Engineer: The binder covers a largely helical surface of a Triticinae protein, the Retrotransposon Copia-like N-terminal domain-containing protein, with hydrophobic patches bordered by charged side chains and loops.

The target sequence is MSSSSSTVQASLGQVAEKLTRTNYVLWRAQVTPQLRGAGFFGYVDGTMPEPVKFLTTKDKDGKEEKTPNPLHPIWFREGQQVLGYLLNTLTKEVLVQVTSIA

The starting binder, a 94-residue minibinder, is KKKKKKEEEEEEEEEEEEEEEALQMKMLYKLLEVFESFAKDILEELKEEKKKSGSSSDDDDEEEKEALTMLKAELQMIEYEKRRYKRRLEESNQ

A model of the two together, with the target as the first chain:
């Protein structure tokens, strides 16, 4: 079963035209406010804080415990979804630049 | 300070996740480079049109000044965005 439904995809709309060299201003005007309004722009500009991967706590005896931080995989998955959204708005010529030709 | 065997298995999974995270950041940084390139191209086109325009049209001059100002601000924002990702990429390589 497809499980591609996500909060990021539900919050972001399509663009009128995929990004090209000549339509950047229009494309950016459609994409940036949606990302800011949905609260996802921090994944694009690098300001979304990365949670620690493990929580370190001490019990009553002062012994350290490491447990996985459940916020970290959510952060990674949301960043991947924002990246995927942006890549889907690019023409192939632009996509090649982002993914490198090699 | 030495890891247990169970911690070693967790480290290997963590290293694979870090590689995927670094790829995500590299692609987002590359995307910002593309934005910068396109914005610079449009800015240069507007500057060339302004040089070729010898007319004294007041309305056209104000619209061109506003567009130039918006693109310069856009480029400054992109430069800021790139610096944050570059710093994060350098920290993840440490």
């Amino acid at each position: 079963m497809s499980s591609s439904s996500s909060t990021v995809q539900a919050s972001l709309g399509q663009v009128a035209e995929k990004l090209t060299r000549t339509n950047y201003v229009l494309w950016r005007a459609q994409v940036t406010p949606q990302l800011r309004g949905a609260g996802f722009f921090g994944y694009v500009d690098g300001t979304m804080p990365e949670p620690v991967k493990f929580l370190t706590t001490k019990d009553k005896d002062g012994k350290e415990e490491k447990t996985p931080n459940p916020l970290h995989p959510i952060w990674f998955r949301e960043g991947q979804q924002v990246l995927g959204y942006l890549l889907n708005t690019l023409t192939k010529e632009v996509l090649v630049q982002v993914t490198s030709i090699a | 300070k030495k890891k247990k065997k169970k911690e070693e298995e967790e480290e290997e999974e963590e290293e694979e996740e870090e590689e995927e995270e670094a790829l995500q950041m590299k692609m987002l940084y590359k995307l910002l480079e593309v934005f910068e390139s396109f914005a610079k191209d449009i800015l240069e086109e507007l500057k060339e049109e302004k040089k070729k325009s010898g007319s004294s049209s007041d309305d056209d001059d104000e619209e061109e000044k506003e567009a130039l100002t918006m693109l310069k601000a856009e480029l400054q924002m992109i430069e800021y965005e790139k610096r944050r990702y570059k710093r994060r990429l350098e920290e993840s390589n440490q």

Analyst: All structures and binding effects here are computed, not measured, and may be mistaken. Each trial is compared with the baseline, the best design so far, and its substitutions carry forward only if it improves on that.

Engineer: K1S replaces a binder lysine with no steady target contact. True or false: the binder now binds less well.

Analyst: False; it is predicted to bind just as well. Serine makes no lasting contact either, so this tip probably contributes little.

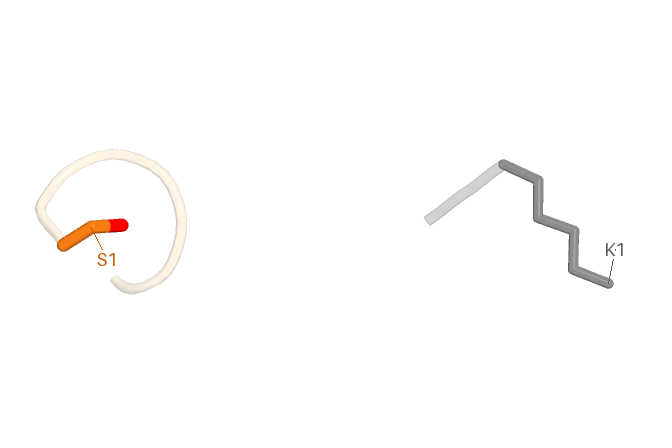
K1S, with no target residue near enough to draw; close-ups show old side chains gray, new ones orange and target residues blue. Throughout, dashed lines are the polar contacts of just the one model drawn; the discussion ignores those that don't recur across predictions.

Engineer: E14D shortens a glutamate grazing target Phe54. Y85T replaces a tyrosine that hydrogen-bonds to the backbone of target Tyr43 and rests against Val44 and Gly46. What is the expected outcome?

Analyst: Probably diminished binding. Asp14 brushes target Lys53 and Phe54, and Thr85 only skims Val44. Binder Arg88 gains a salt bridge to target Glu50, but the first helix loses contacts. Neither substitution can be blamed individually.

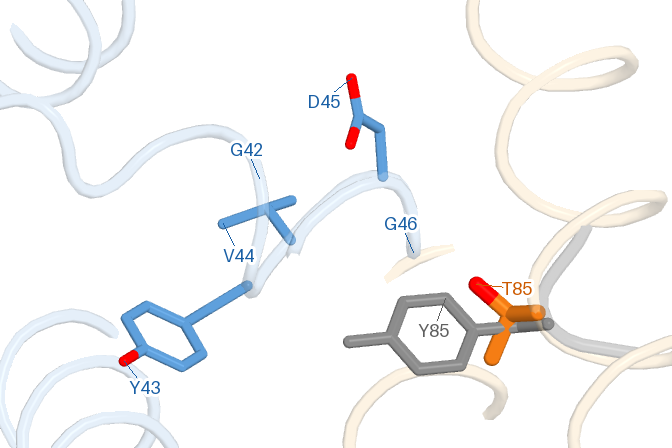
Y85T beside target Tyr43, Val44 and Gly46.

Engineer: Y85I alone replaces that same tyrosine. Does this variant hold the target more tightly?

Analyst: Seemingly yes, in the prediction, and it becomes the baseline. Ile85 has no steady contact, but binder Met77 now meets target Asp45, and binder Arg88 pairs with target Glu50. That bridge also appeared with threonine, so it cannot explain the gain alone. Isoleucine may suit the helix better.

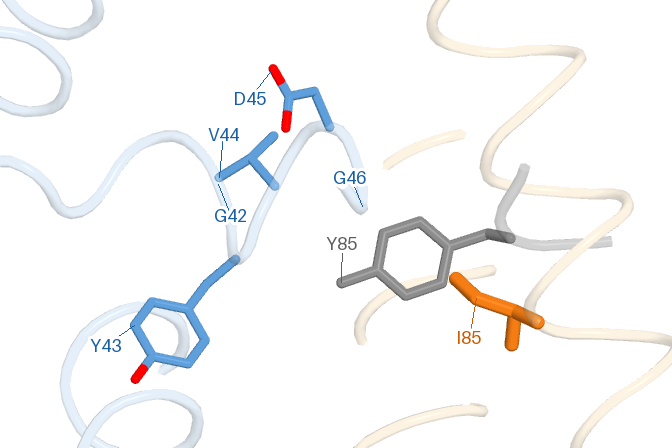
Y85I beside target Tyr43, Val44 and Gly46.

Engineer: Binder Glu74 lies against target Tyr24 and Arg28, hydrogen-bonding to the first and forming a salt bridge with the second. Is E74S bad news for binding?

Analyst: Yes, predicted binding suffers. Serine keeps only a hydrogen bond to target Arg28. It likely lacks the reach and charge to serve both partners.

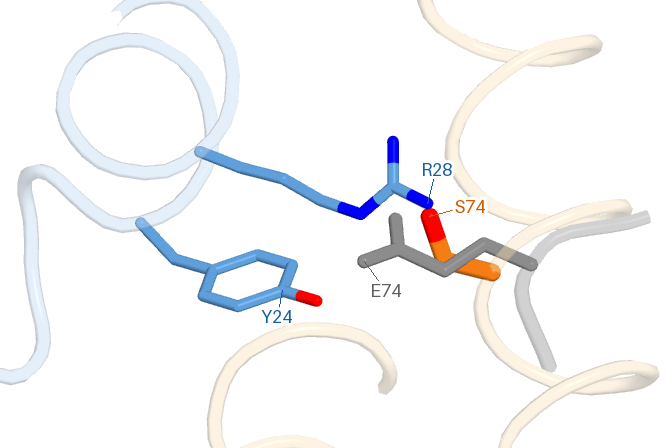
E74S with target Tyr24 and Arg28.

Engineer: R88E reverses the charge of the binder arginine paired with target Glu50 and close to Lys53. True or false: binding weakens.

Analyst: True, it is predicted to bind less well. Glu88 finds no steady partner, plausibly because target Glu50 repels it.

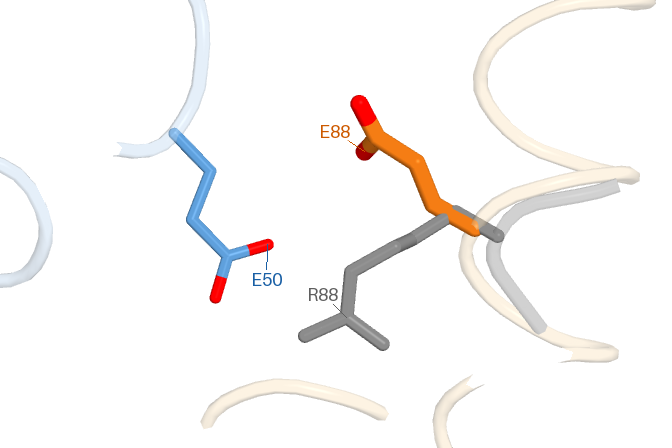
R88E with target Glu50.

Engineer: E74P puts proline in place of the glutamate holding target Tyr24 and Arg28. What should we expect?

Analyst: Probably greatly diminished binding, and no reliable bound arrangement emerges. Proline lacks both the charge and the backbone hydrogen a helix needs, so it may also distort the binder's second helix.

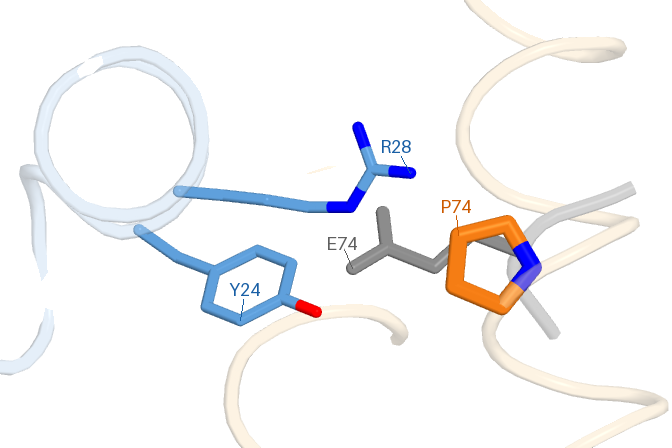
E74P with target Tyr24 and Arg28.

Engineer: V34I enlarges a valine just reaching target Val94, Gln97 and Val98. E81A trims a glutamate that contacts target Asp45 and hydrogen-bonds to the Gly46 backbone. Is the grip tighter?

Analyst: Seemingly yes, as modelled, and both join the baseline. Ile34 settles against target Val94 and Gln97, while Ala81 still meets Asp45. Fuller packing and removing a negative charge beside an aspartate could each help, but their shares are unknown.

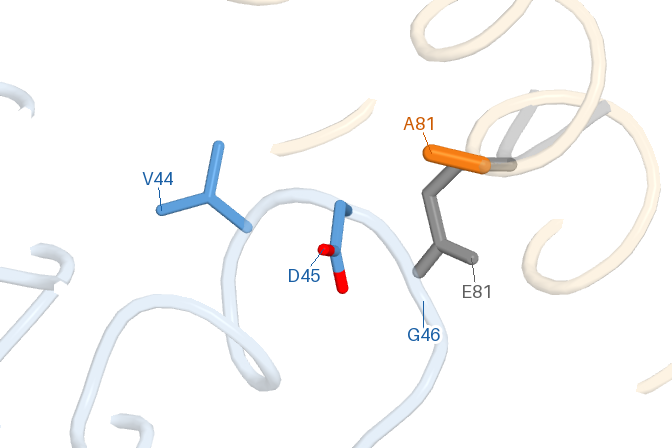
E81A beside target Val44, Asp45 and Gly46.

Engineer: E18G removes a side chain grazing target Lys53, and A81K replaces the alanine against target Asp45. Is that bad news?

Analyst: Yes, predicted binding suffers badly. Gly18 makes no steady contact, Lys81 touches target Asp45 without a salt bridge, and binder Met77 loses target Phe41. Glycine may loosen the helix, or lysine may crowd the interface.

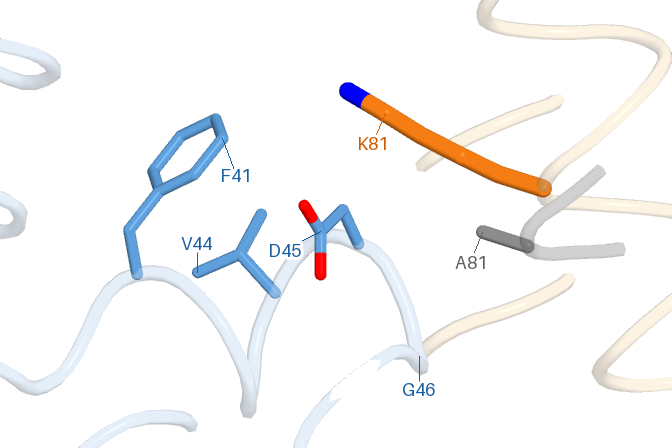
A81K with target Phe41, Val44, Asp45 and Gly46.

Engineer: K26I replaces a lysine skimming target Ile101. F38T replaces a ring nestled among target Leu19, Thr20, Arg21, Tyr24 and Val94. True or false: the pair weakens binding.

Analyst: True, by the prediction. Ile26 has no stable contact, and Thr38 retains only target Arg21 and Tyr24. An underfilled pocket is the likelier cause, though F38T is not tested alone.

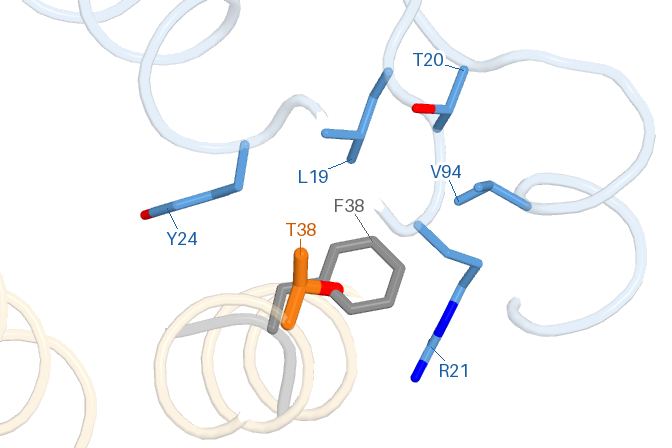
F38T among target Leu19, Thr20, Arg21, Tyr24 and Val94.

Engineer: Q24R replaces a glutamine against target Phe76 and Gln80, and K30A a lysine against target Gln97. What is the expected outcome?

Analyst: Probably improved binding, so both enter the baseline. Arg24 hydrogen-bonds to the backbone of target Tyr43 and lies along Gly79, Gln80 and Leu83. Ala30 fits against target Val98, Ile101 and Ala102. Arginine's reach and alanine's compactness may together seat the helix better; binder Glu14 also gains a salt bridge to target Lys53.

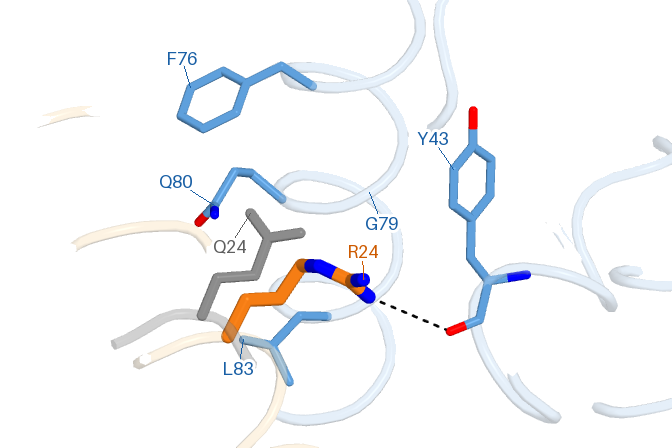
Q24R with target Tyr43, Phe76, Gly79, Gln80 and Leu83.

Engineer: K2N replaces a lysine with no lasting target contact. Does the binder hold on more tightly?

Analyst: Seemingly not; its modelled grip stays similar. Asparagine also finds no partner, presumably being too far away.

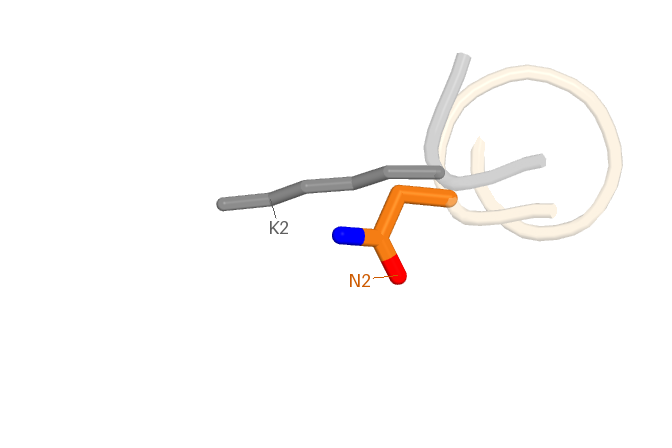
K2N, with no target residue near enough to draw.

Engineer: L32H replaces a leucine lightly touching target Val44, and D60K an aspartate with no steady contact. Bad news for binding?

Analyst: Yes, predicted binding falls sharply, and the binder cannot be placed with confidence. A polar histidine may fit poorly in leucine's place, but the charge reversal could also matter.

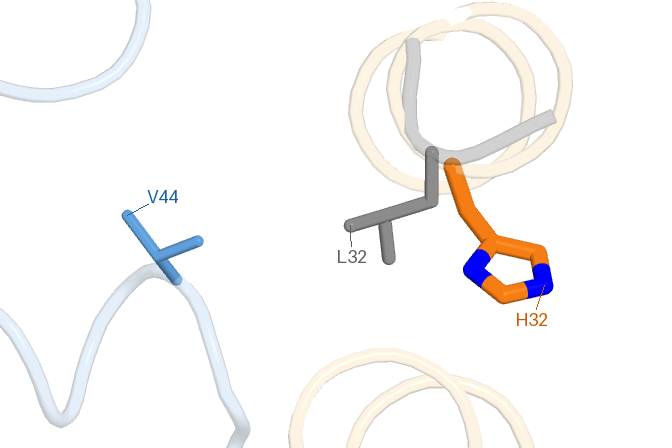
L32H with target Val44.

Engineer: E17A trims a glutamate against target Phe76, and E18D shortens one paired with target Lys53. True or false: binding worsens.

Analyst: False; it is expected to bind just as well. Ala17 only brushes target Phe76, suggesting that contact is dispensable, and Asp18 preserves the salt bridge.

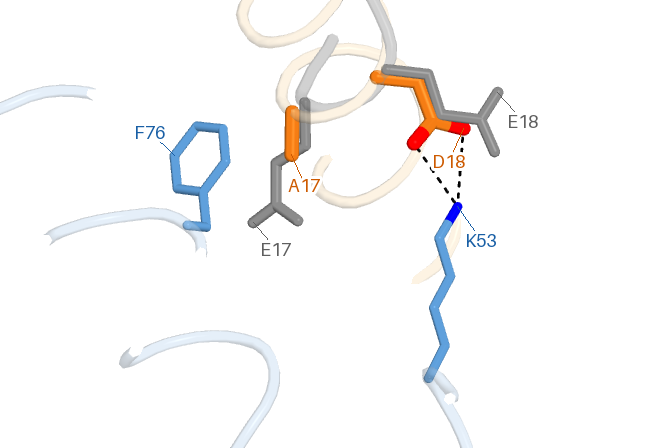
E17A and E18D with target Lys53 and Phe76.

Engineer: K6L replaces a lysine with no steady contact, alongside L32H at the leucine grazing target Val44. What is expected?

Analyst: Probably much weaker binding. Leu6 stays out of contact. His32 presses against target Val44, while binder Met77 loses target Phe41 and binder Arg84 loses target Asp45 and Gly46. Two large losses sharing L32H implicate the histidine, perhaps through disturbed packing between the binder's helices, though it never appears alone.

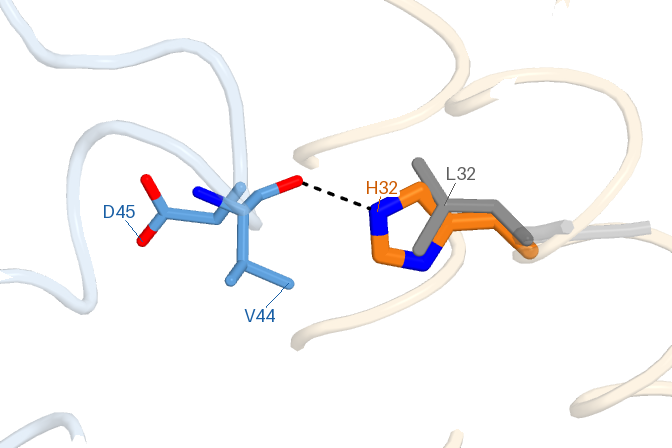
L32H with target Val44 and Asp45.

Engineer: F35L replaces a ring against target Leu19, Tyr24 and Trp27, and M70F a methionine against target Val25 and Arg28. Is the hold tighter?

Analyst: Seemingly not; the predicted grip stays similar. Leu35 loses target Leu19 but keeps both aromatic partners, and Phe70 keeps methionine's contacts. Enough hydrophobic packing apparently survives.

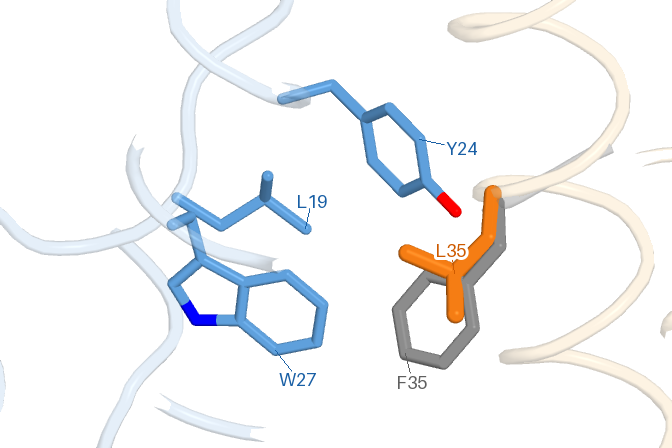
F35L with target Leu19, Tyr24 and Trp27.

Engineer: Is M70F alone, at that methionine on target Val25 and Arg28, bad news?

Analyst: No, the prediction is neutral. The ring covers the same residues, which suggests it was not masking a substantial cost from F35L.

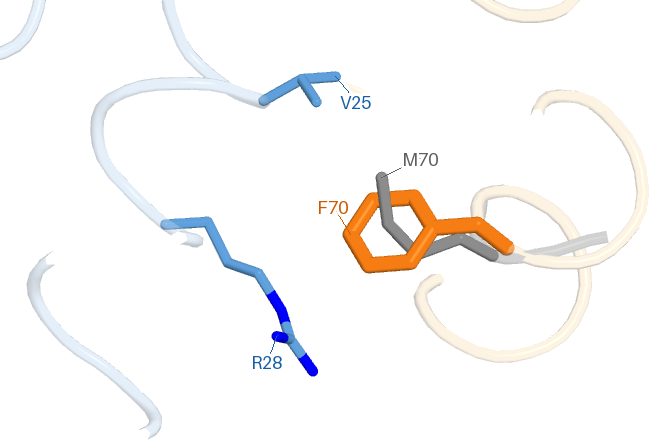
M70F with target Val25 and Arg28.

Engineer: E10Q replaces a glutamate with no steady contact. R88K replaces an arginine that now hydrogen-bonds to the backbone of target Gly46 and Met48. True or false: binding declines.

Analyst: False; computed binding holds level. Gln10 remains unengaged, and Lys88 keeps the bond to target Gly46, although binder Glu14 loses its bridge to target Lys53. Unlike glutamate, lysine is still a positive hydrogen-bond donor, which may suffice.

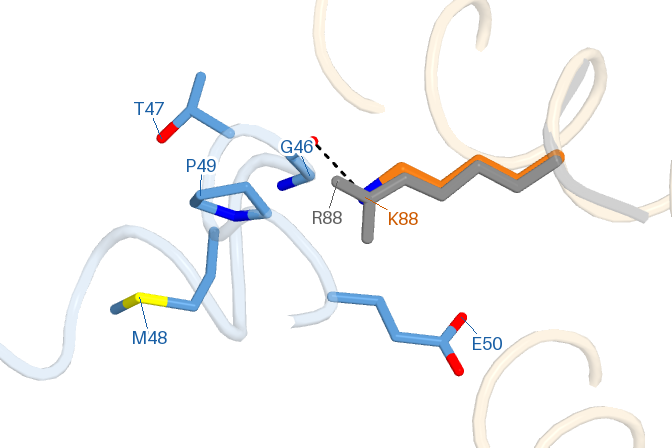
R88K along the target loop from Gly46 to Glu50.

Engineer: E18D shortens the glutamate paired with target Lys53, and A39V enlarges an alanine against target Tyr24. What is the expected outcome?

Analyst: Probably unchanged binding. Asp18 keeps the salt bridge and Val39 the ring contact, so both positions seem to tolerate modest size changes.

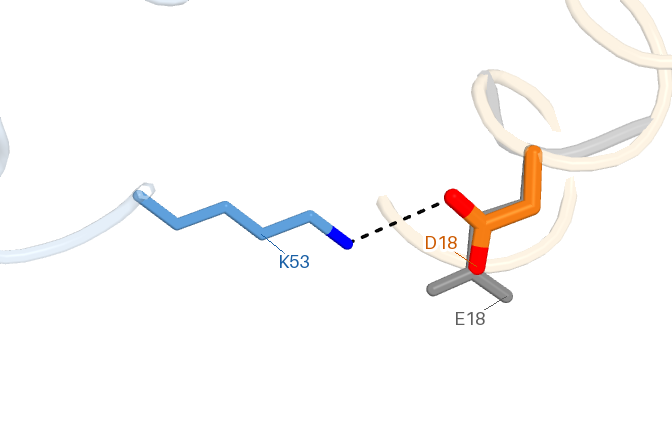
E18D with target Lys53.

Engineer: L31F replaces a leucine among target Leu86, Leu87, Leu90 and Val98, and L71V one grazing target Val25. Does this variant hold more tightly?

Analyst: Seemingly not; its predicted grip loosens. Phe31 reaches target Trp27 and keeps Leu86 and Leu90 but loses Leu87 and Val98. Val71 has no steady contact. The rigid ring may suit this pocket poorly, though valine could share the blame.

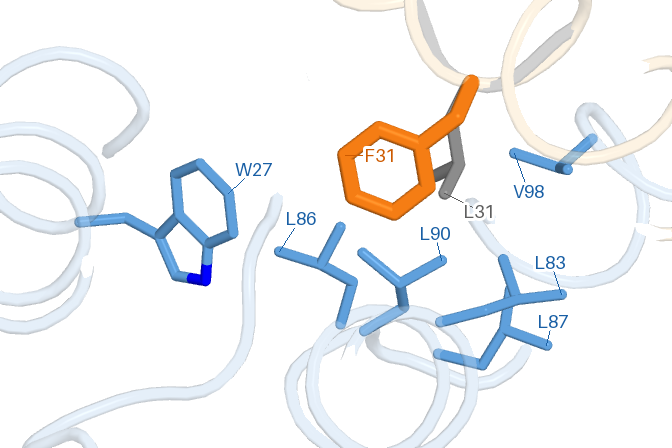
L31F among target Trp27, Leu83, Leu86, Leu87, Leu90 and Val98.

Engineer: Which design is best overall?

Analyst: The one carrying Q24R, K30A, V34I, E81A and Y85I. It is predicted to bind far better than the start, with a confidently modelled interface.

Its sequence is KKKKKKEEEEEEEEEEEEEEEALRMKMLYALLEIFESFAKDILEELKEEKKKSGSSSDDDDEEEKEALTMLKAELQMIEYAKRRIKRRLEESNQ

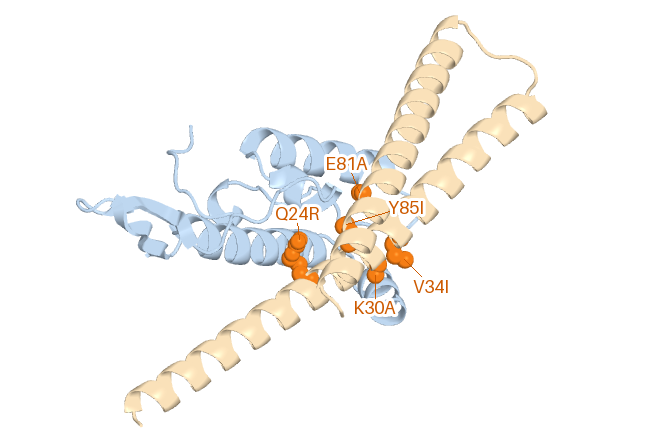
The final complex, target pale blue and binder pale orange, with side chains that differ from the start as orange spheres.

Engineer: What does this target want from a binder?

Analyst: The predictions favor a hydrophobic face on the first helix: Leu31 in the target's leucine-rich patch, Ile34 against target Gln97 and Ile101, phenylalanine or leucine at 35 against target Tyr24 and Trp27, and a large ring at 38 between target Leu19 and Val94. Long Arg24 and small Ala30 are favored as a pair.

On the second helix, they favor Glu74 for target Tyr24 and Arg28, methionine or phenylalanine at 70, small Ala81 beside target Asp45, isoleucine over tyrosine at 85, and a positive donor at 88 for the backbone of the target's Gly46 loop.

They disfavor serine and especially proline at binder position 74, and glutamate at 88. On evidence from paired substitutions only, they also argue against His32, Thr38, Phe31, and Gly18 combined with Lys81.